User: The target is the archaeal HTH-type transcriptional regulator LrpA: MENPKIDQKDREIIGELISNSRQTVGQLARKIGMPPTTIHNRIKKLEHARIIKNYTANINYKKLGRPVMAFIGITVTYNIEGKKIRQMEVAEKVKSLEGVREVTILTGGMDILAKVLAKDIDDLNEIVTEKLRDIDGVDKTQTMIVLTEI

The starting design is an 88-residue minibinder: SDKVREIIIKEDGDITSIKVKLDSGILNMEIIRKKDKKGNLIAMLTVPSKDLNSPLAVKIVKKVYKLLLSLPEFKASKEELRRAILSN

Computed backbone of the complex, before any changes:
């Protein structure tokens, strides 16, 4: 069920923010045909309802000295010496590692997919062979180094 | 002292499989090159993490990665791959 009181104008505001979230309230007001105070109040309601979760930036990490992008496929073992291991717990520990940007739990052949941005292959190798190995429940990993940015 | 003992390269469709036998173990690499319907190239170099178990294995991955980045469409011949793997 949709969050109550989301109407077509709210959807228009969402669409504009997806395109450019640095637009001013005044710019949005003109585009949508509503008073600036109404736009402001609607945005605040969308934030309160967690429809707008946060605001962030897309970063060109190549220009910040992290040109190596890789996806690491991780399988999780569910039992280590009688101790049950939870996928969510493993995923959270993977997410906390430096250089790891995104972590997703999957169905299918691998359990966790992690997006990593590294300075070079040595940096990537340290994450894969040292830091990931220390996490209880990490079984096998496969490193997929991106040659073409997708 | 770790050394390259054998290099096996097999090409099958969009995938080039490289197996490098070292004194320290076996390094498996795959180069995946695939064009979508619009002609955009999708390419990856894949390595099982367990194969990154020695400085020589890591060095070889670095050299293959560097070679691929230097070539149009990341397309390396078997000879170029062997040369990169064996280079100092």
């Amino acid at each position: 069920m949709e969050n109550p009181k989301i109407d077509q104008k709210d959807r228009e505001i969402i669409g504009e923010l997806i395109s450019n979230s640095r637009q001013t309230v005044g710019q949005l007001a003109r585009k949508i045909g509503m008073p600036p105070t109404t736009i402001h109040n609607r945005i605040k309601k969308l934030e309160h309802a967690r429809i707008i979760k946060n605001y962030t930036a897309n970063i060109n990490y190549k220009k910040l000295g992290r040109p190596v992008m890789a996806f690491i496929g991780i399988t999780v073992t569910y039992n280590i010496e009688g101790k049950k291991i939870r996928q969510m717990e493993v995923a959270e520990k993977v997410k906390s590692l430096e250089g790891v940007r995104e972590v997703t739990i999957l169905t299918g052949g691998m359990d966790i997919l992690a997006k990593v941005l590294a300075k070079d292959i040595d940096d990537l190798n340290e994450i894969v062979t040292e830091k990931l190995r220390d996490i209880d429940g990490v079984d096998k990993t496969q490193t997929m180094i991106v040659l073409t940015e997708i | 002292s770790d050394k390259v003992r054998e290099i096996i390269i097999k090409e099958d469709g969009d995938i080039t499989s490289i197996k490098v036998k070292l004194d320290s173990g076996i390094l498996n690499m795959e180069i995946i090159r695939k064009k979508d319907k619009k002609g955009n190239l999708i390419a990856m170099l894949t390595v099982p993490s367990k194969d990154l178990n020695s400085p020589l294995a890591v060095k070889i991955v670095k050299k293959v990665y560097k070679l691929l980045l230097s070539l149009p469409e990341f397309k390396a011949s078997k000879e170029e791959l062997r040369r990169a793997i064996l280079s100092n």

Where do they meet?

Model: The binder's fourth strand and the following loop pair, backbone to backbone, with the target's Thr141 to Thr148, a strand running into a loop. The binder's first helix lies against target helix residues Ile121, Asp122 and Asn125 and reaches the target's Val68, Ile145 and Leu147. All structures and binding outcomes here are computer predictions, not measurements.

User: The binder's Leu45 pairs with and rests against the target's Ile145. Does tyrosine in place of Leu45 improve or worsen binding?

Model: It worsens predicted binding. No reliable bound arrangement emerges, so the new contacts are unknown. The ring may be too bulky for this strand position.

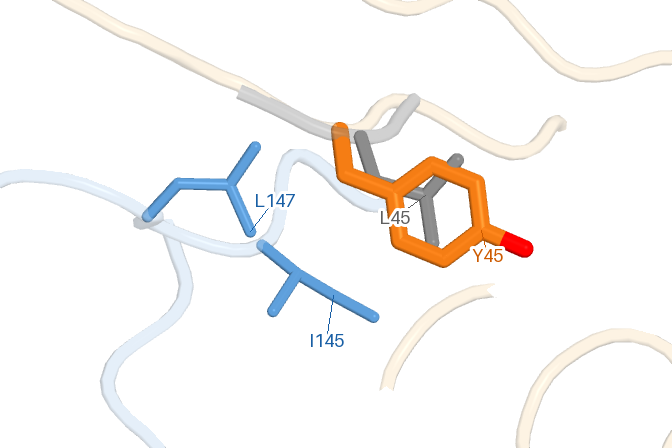
Tyrosine (orange) in place of Leu45 (gray), with the target's Ile145 and Leu147 in blue. Here and below, any dashes link polar atoms that lie close in one sampled model; a bond that most other predictions lack is treated as absent in the text.

User: The binder's Met44 only grazes target residues Met144 to Leu147. Does phenylalanine in place of Met44 disrupt association?

Model: No, association is predicted to improve, and this design becomes the parent sequence, the base for further mutations. Phe44 settles against the target's Phe71, Met144 and Val146, a hydrophobic patch that a broad ring probably covers better than flexible methionine.

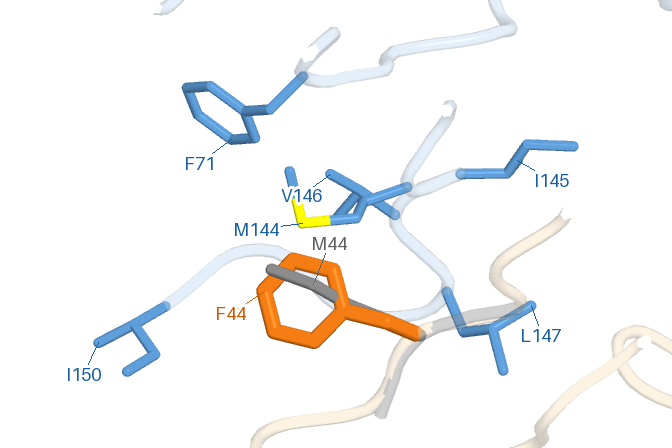
Phenylalanine in place of Met44, with target residues including Phe71, Met144 and Val146.

User: On the binder's helix, Leu69 just brushes the target's Leu147. Estimate whether lysine in place of Leu69 improves, impairs or maintains binding.

Model: It likely improves binding, by the predictions, and joins the parent sequence. Lys69 lies against Leu147 and hydrogen bonds to its backbone. That bond, impossible for leucine's side chain, may explain the gain.

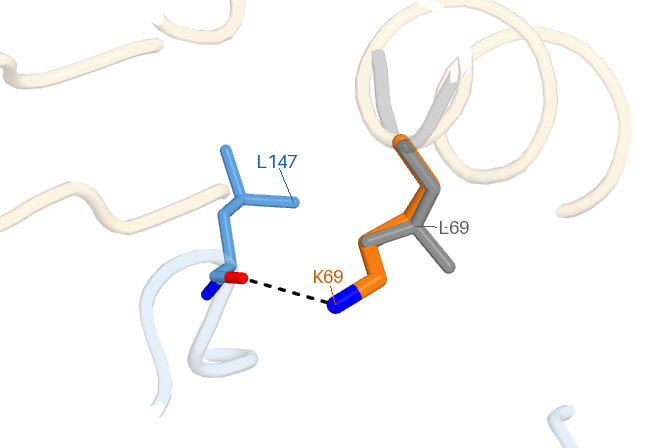
Lysine in place of Leu69, with the target's Leu147.

User: The binder's Val47 pairs with the backbone of the target's Thr143. True or false: with alanine in place of Val47, the design no longer binds as well as the parent sequence.

Model: True, it is predicted to bind less well. The pairing survives, but contacts with the target's Ile145, Leu147 and Thr148 are lost elsewhere. A smaller side chain may support the strand less firmly.

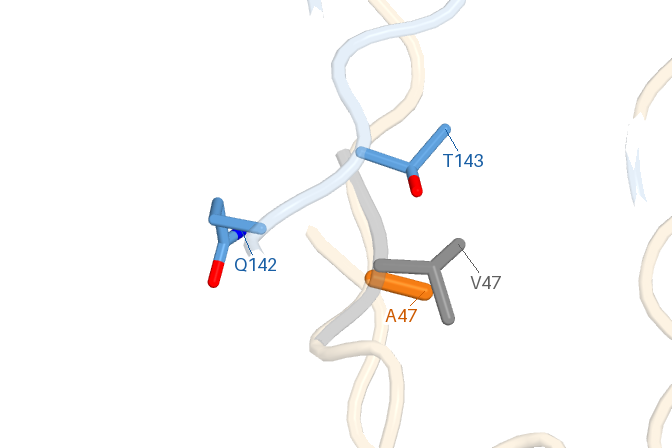
Alanine in place of Val47, with the target's Gln142 and Thr143.

User: The binder's Thr46 leans on the target's Met144. Is binding better or worse with serine in place of Thr46?

Model: Better, as modelled, so serine enters the parent sequence. Ser46 hydrogen bonds to the target's Gln142, which the binder's Pro48 now touches too. Shedding the methyl group may free the hydroxyl to face its partner.

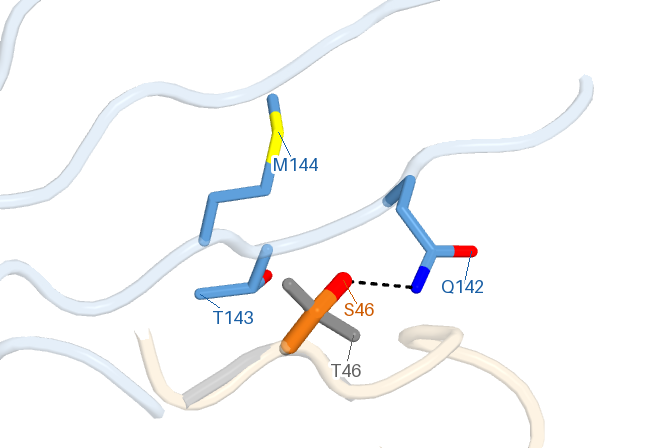
Serine in place of Thr46, with the target's Gln142, Thr143 and Met144.

User: Lys62, on the binder's helix, touches the target's Ile121 and forms a salt bridge with its Asp122. Does tyrosine in place of Lys62 disrupt association?

Model: Yes, predicted association weakens. Tyr62 keeps the Ile121 contact but loses Asp122, suggesting that the charge pairing matters.

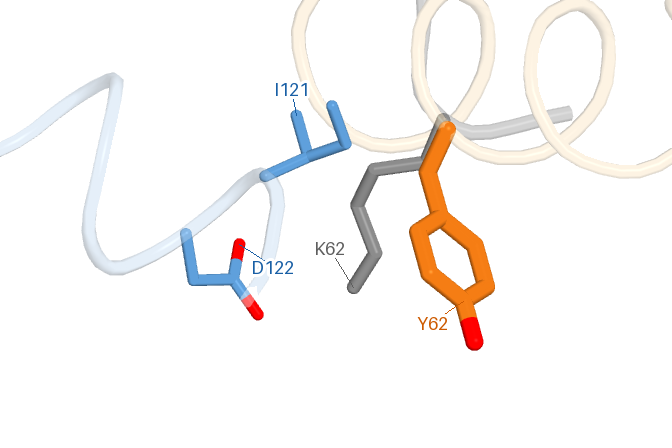
Tyrosine in place of Lys62, with the target's Ile121 and Asp122.

User: The binder's Ala43 touches the target's Leu147, and its backbone bonds to Leu147 and Thr148. What is your estimate for valine in place of Ala43?

Model: Binding is expected to hold level, and the parent sequence keeps alanine. Valine makes the same contacts, so its extra carbons seem to add little.

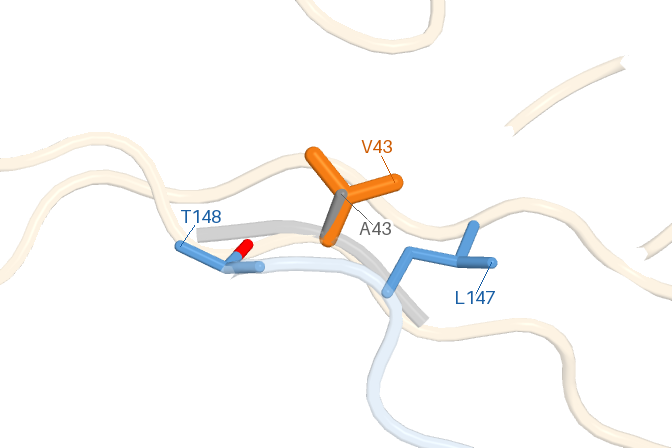
Valine in place of Ala43, with the target's Leu147 and Thr148.

User: Ser49, in the binder's loop, hydrogen bonds to the target's Thr141 and Thr143. True or false: aspartate in place of Ser49 weakens binding.

Model: False; predicted binding is about the same, and serine stays. Asp49 bonds to both threonines and adds contact with the target's Val128 and Gln142. Either small polar residue appears to satisfy this site.

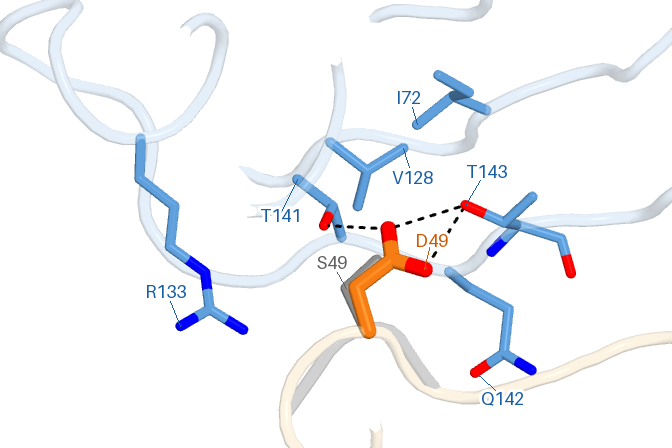
Aspartate in place of Ser49, with target residues including Val128, Thr141, Gln142 and Thr143.

User: Back at the binder's Ala43, beside the target's Leu147, does lysine in place of Ala43 improve or worsen binding?

Model: Neither; the prediction is neutral, and alanine stays. Lys43 retains the contacts with the target's Leu147 and Thr148. As with valine, the position seems to work mainly through its backbone.

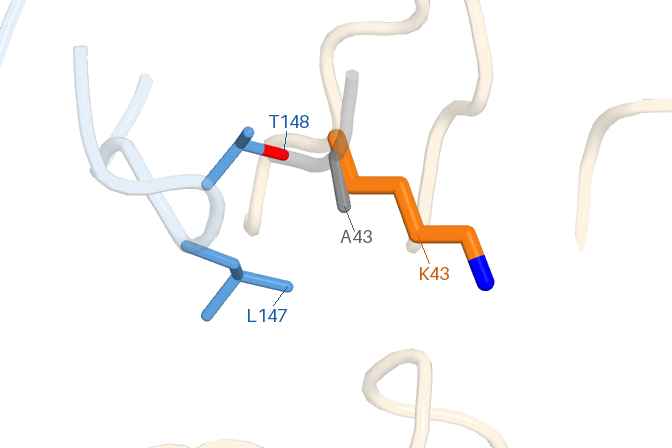
Lysine in place of Ala43, with the target's Leu147 and Thr148.

User: Tyr65, on the binder's helix, sits against the target's Ile121, Ile145 and Leu147. Does phenylalanine in place of Tyr65 disrupt association?

Model: No, modelled association is essentially unaffected, and tyrosine remains. Phe65 touches the same hydrophobic residues, so the hydroxyl looks dispensable.

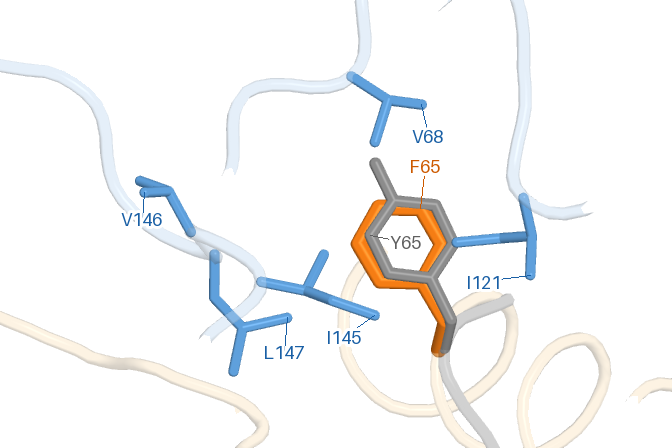
Phenylalanine in place of Tyr65, with target residues including Ile121, Ile145 and Leu147.

User: The binder's Val47 now bonds through its backbone to the target's Gln142 and Thr143. Would threonine in place of Val47 improve, impair or maintain binding?

Model: It is predicted to maintain it, leaving the parent sequence unchanged. Thr47 keeps those bonds, and its valine-like shape may supply bulk that alanine lacks.

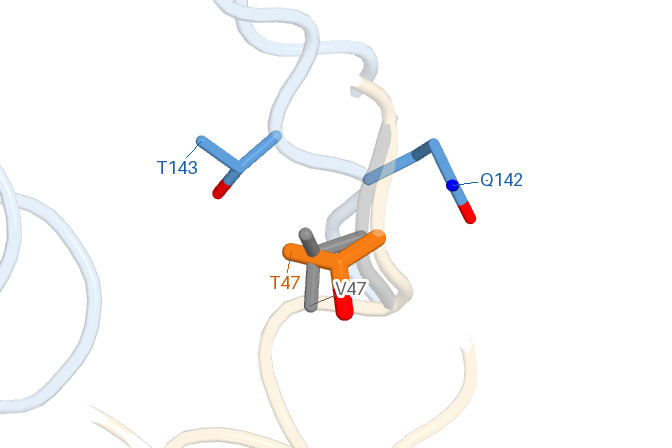
Threonine in place of Val47, with the target's Gln142 and Thr143.

User: True or false: histidine in place of Tyr65, the binder's ring against the target's Ile121, Ile145 and Leu147, makes binding poorer.

Model: False; computed binding is about equal, and tyrosine is retained. His65 touches only Ile121. The contacts don't explain why losing the others costs so little.

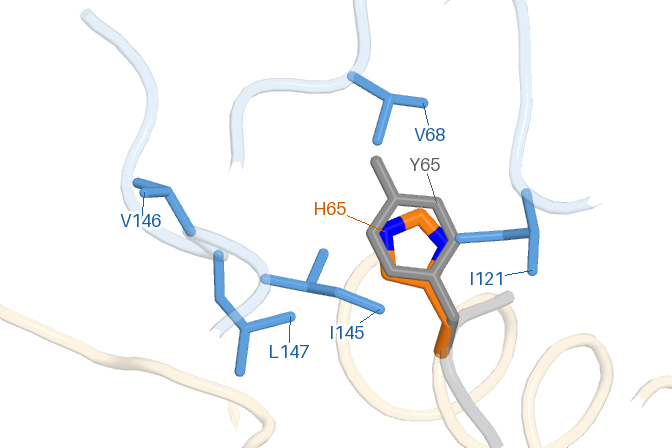
Histidine in place of Tyr65, with target residues including Ile121, Ile145 and Leu147.

User: Phe74, in a binder loop, rests on the target's Leu147 and Thr148. Does histidine in place of Phe74 help or hurt?

Model: Neither; predicted binding looks unchanged, so phenylalanine stays. His74 still touches Leu147 and hydrogen bonds to its backbone, perhaps offsetting the lost Thr148 contact.

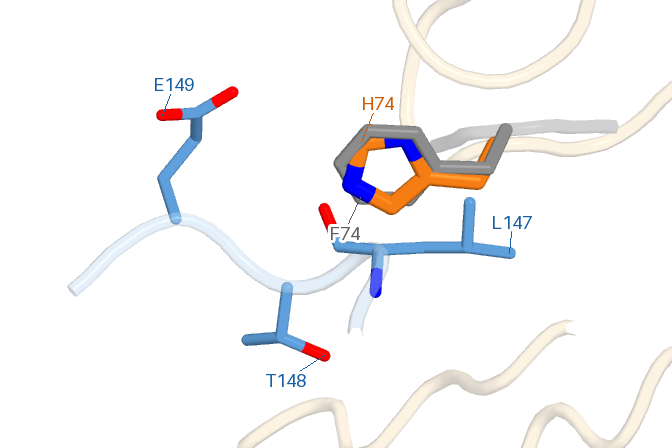
Histidine in place of Phe74, with the target's Leu147, Thr148 and Glu149.

User: The binder's Leu45 now nestles against the target's Ile145 and Leu147. Does phenylalanine in place of Leu45 disrupt association?

Model: Yes, predicted association is much weaker. Phe45 keeps leucine's contacts, but the binder's Leu41 and Ala43 lose their backbone bonds to the target's Thr148, and its Lys69 no longer presses against Leu147. Taken with the tyrosine result, this suggests that a ring here crowds the interface.

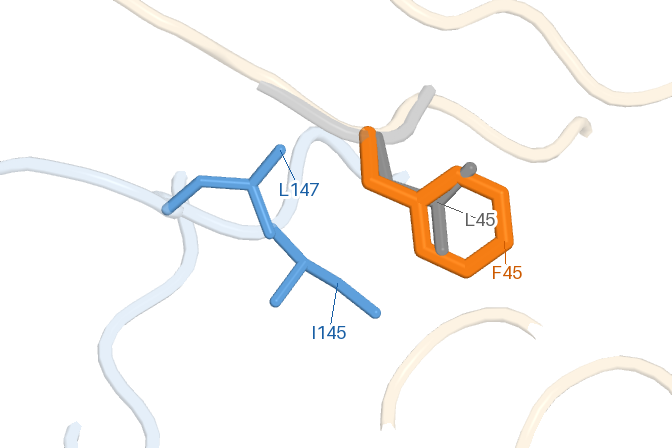
Phenylalanine in place of Leu45, with the target's Ile145 and Leu147.

User: The binder's Val47 meets the target's Gln142 and Thr143 through its backbone alone. Estimate the effect of phenylalanine in place of Val47.

Model: Binding is expected to improve, and the mutation enters the parent sequence. Phe47 keeps the backbone bonds and lays its side chain against the target's Thr143 and Ile145, while the binder's Leu52 reaches the target's Asn125. The ring probably fills space that valine leaves open.

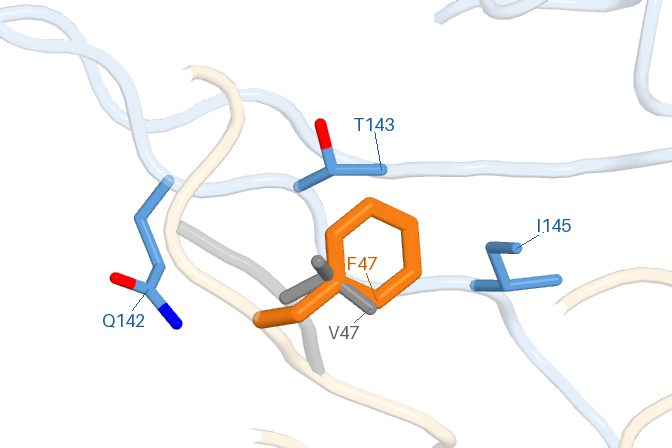
Phenylalanine in place of Val47, with the target's Gln142, Thr143 and Ile145.

User: True or false: with alanine in place of Phe47, that ring on the target's Thr143 and Ile145, the design binds less well than the parent sequence.

Model: True, according to the prediction. The backbone bonds persist, but the ring's packing disappears, as does the binder's Leu52 contact with the target's Asn125. Again, alanine seems too small.

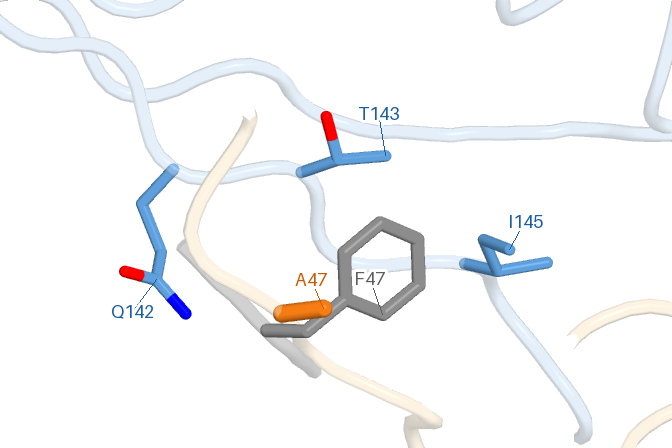
Alanine in place of Phe47, with the target's Gln142, Thr143 and Ile145.

User: At the same binder position, over the target's Thr143 and Ile145, does arginine in place of Phe47 improve or worsen binding?

Model: It greatly worsens predicted binding. Arg47 still pairs with Thr143 and hydrogen bonds to the target's Asn125, but the ring's packing is gone, and the binder's Ser49 loses part of its hold on the target's Thr141 and Thr143. Size alone seems insufficient, and a charge probably suits this partly hydrophobic spot poorly.

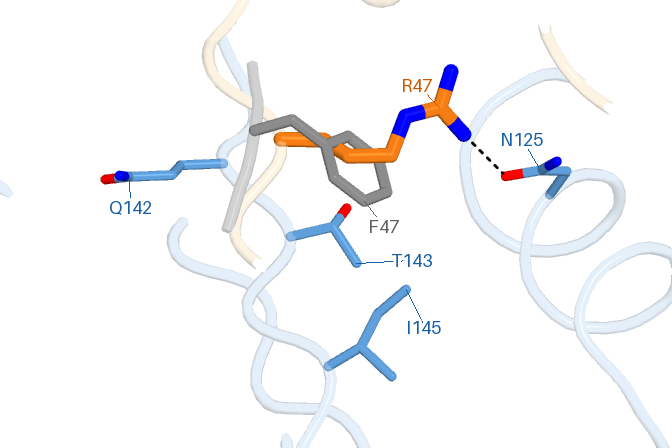
Arginine in place of Phe47, with the target's Asn125, Gln142, Thr143 and Ile145.

User: Which design comes out best overall?

Model: The one with phenylalanine in place of Met44, serine in place of Thr46, phenylalanine in place of Val47 and lysine in place of Leu69. It is predicted to bind far better than the start, with a confidently modelled interface.

Its sequence is: SDKVREIIIKEDGDITSIKVKLDSGILNMEIIRKKDKKGNLIAFLSFPSKDLNSPLAVKIVKKVYKLLKSLPEFKASKEELRRAILSN

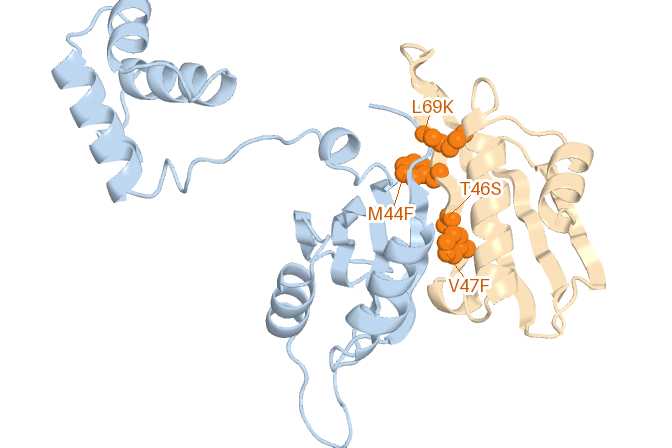
The whole final complex, with the target pale blue, the binder pale orange and the side chains that differ from the start as orange spheres.

User: What does this target want from a binder?

Model: The predictions favor a binder strand paired along the target's Thr141 to Thr148, with a helix alongside. On that strand they favor phenylalanine at 44, by the target's Val146; leucine at 45, opposite its Ile145; serine at 46, bonding to its Gln142; and phenylalanine at 47, covering its Thr143 and Ile145. On the helix they favor lysines at 62, for the target's Asp122, and at 69, for the backbone of its Leu147.

Other binder positions look more forgiving. Alanine, valine or lysine serves at 43, serine or aspartate at 49, tyrosine, phenylalanine or histidine at 65, and phenylalanine or histidine at 74.

The predictions argue against aromatic rings at binder position 45, alanine or especially arginine at 47, and trading the salt bridge at 62 for tyrosine.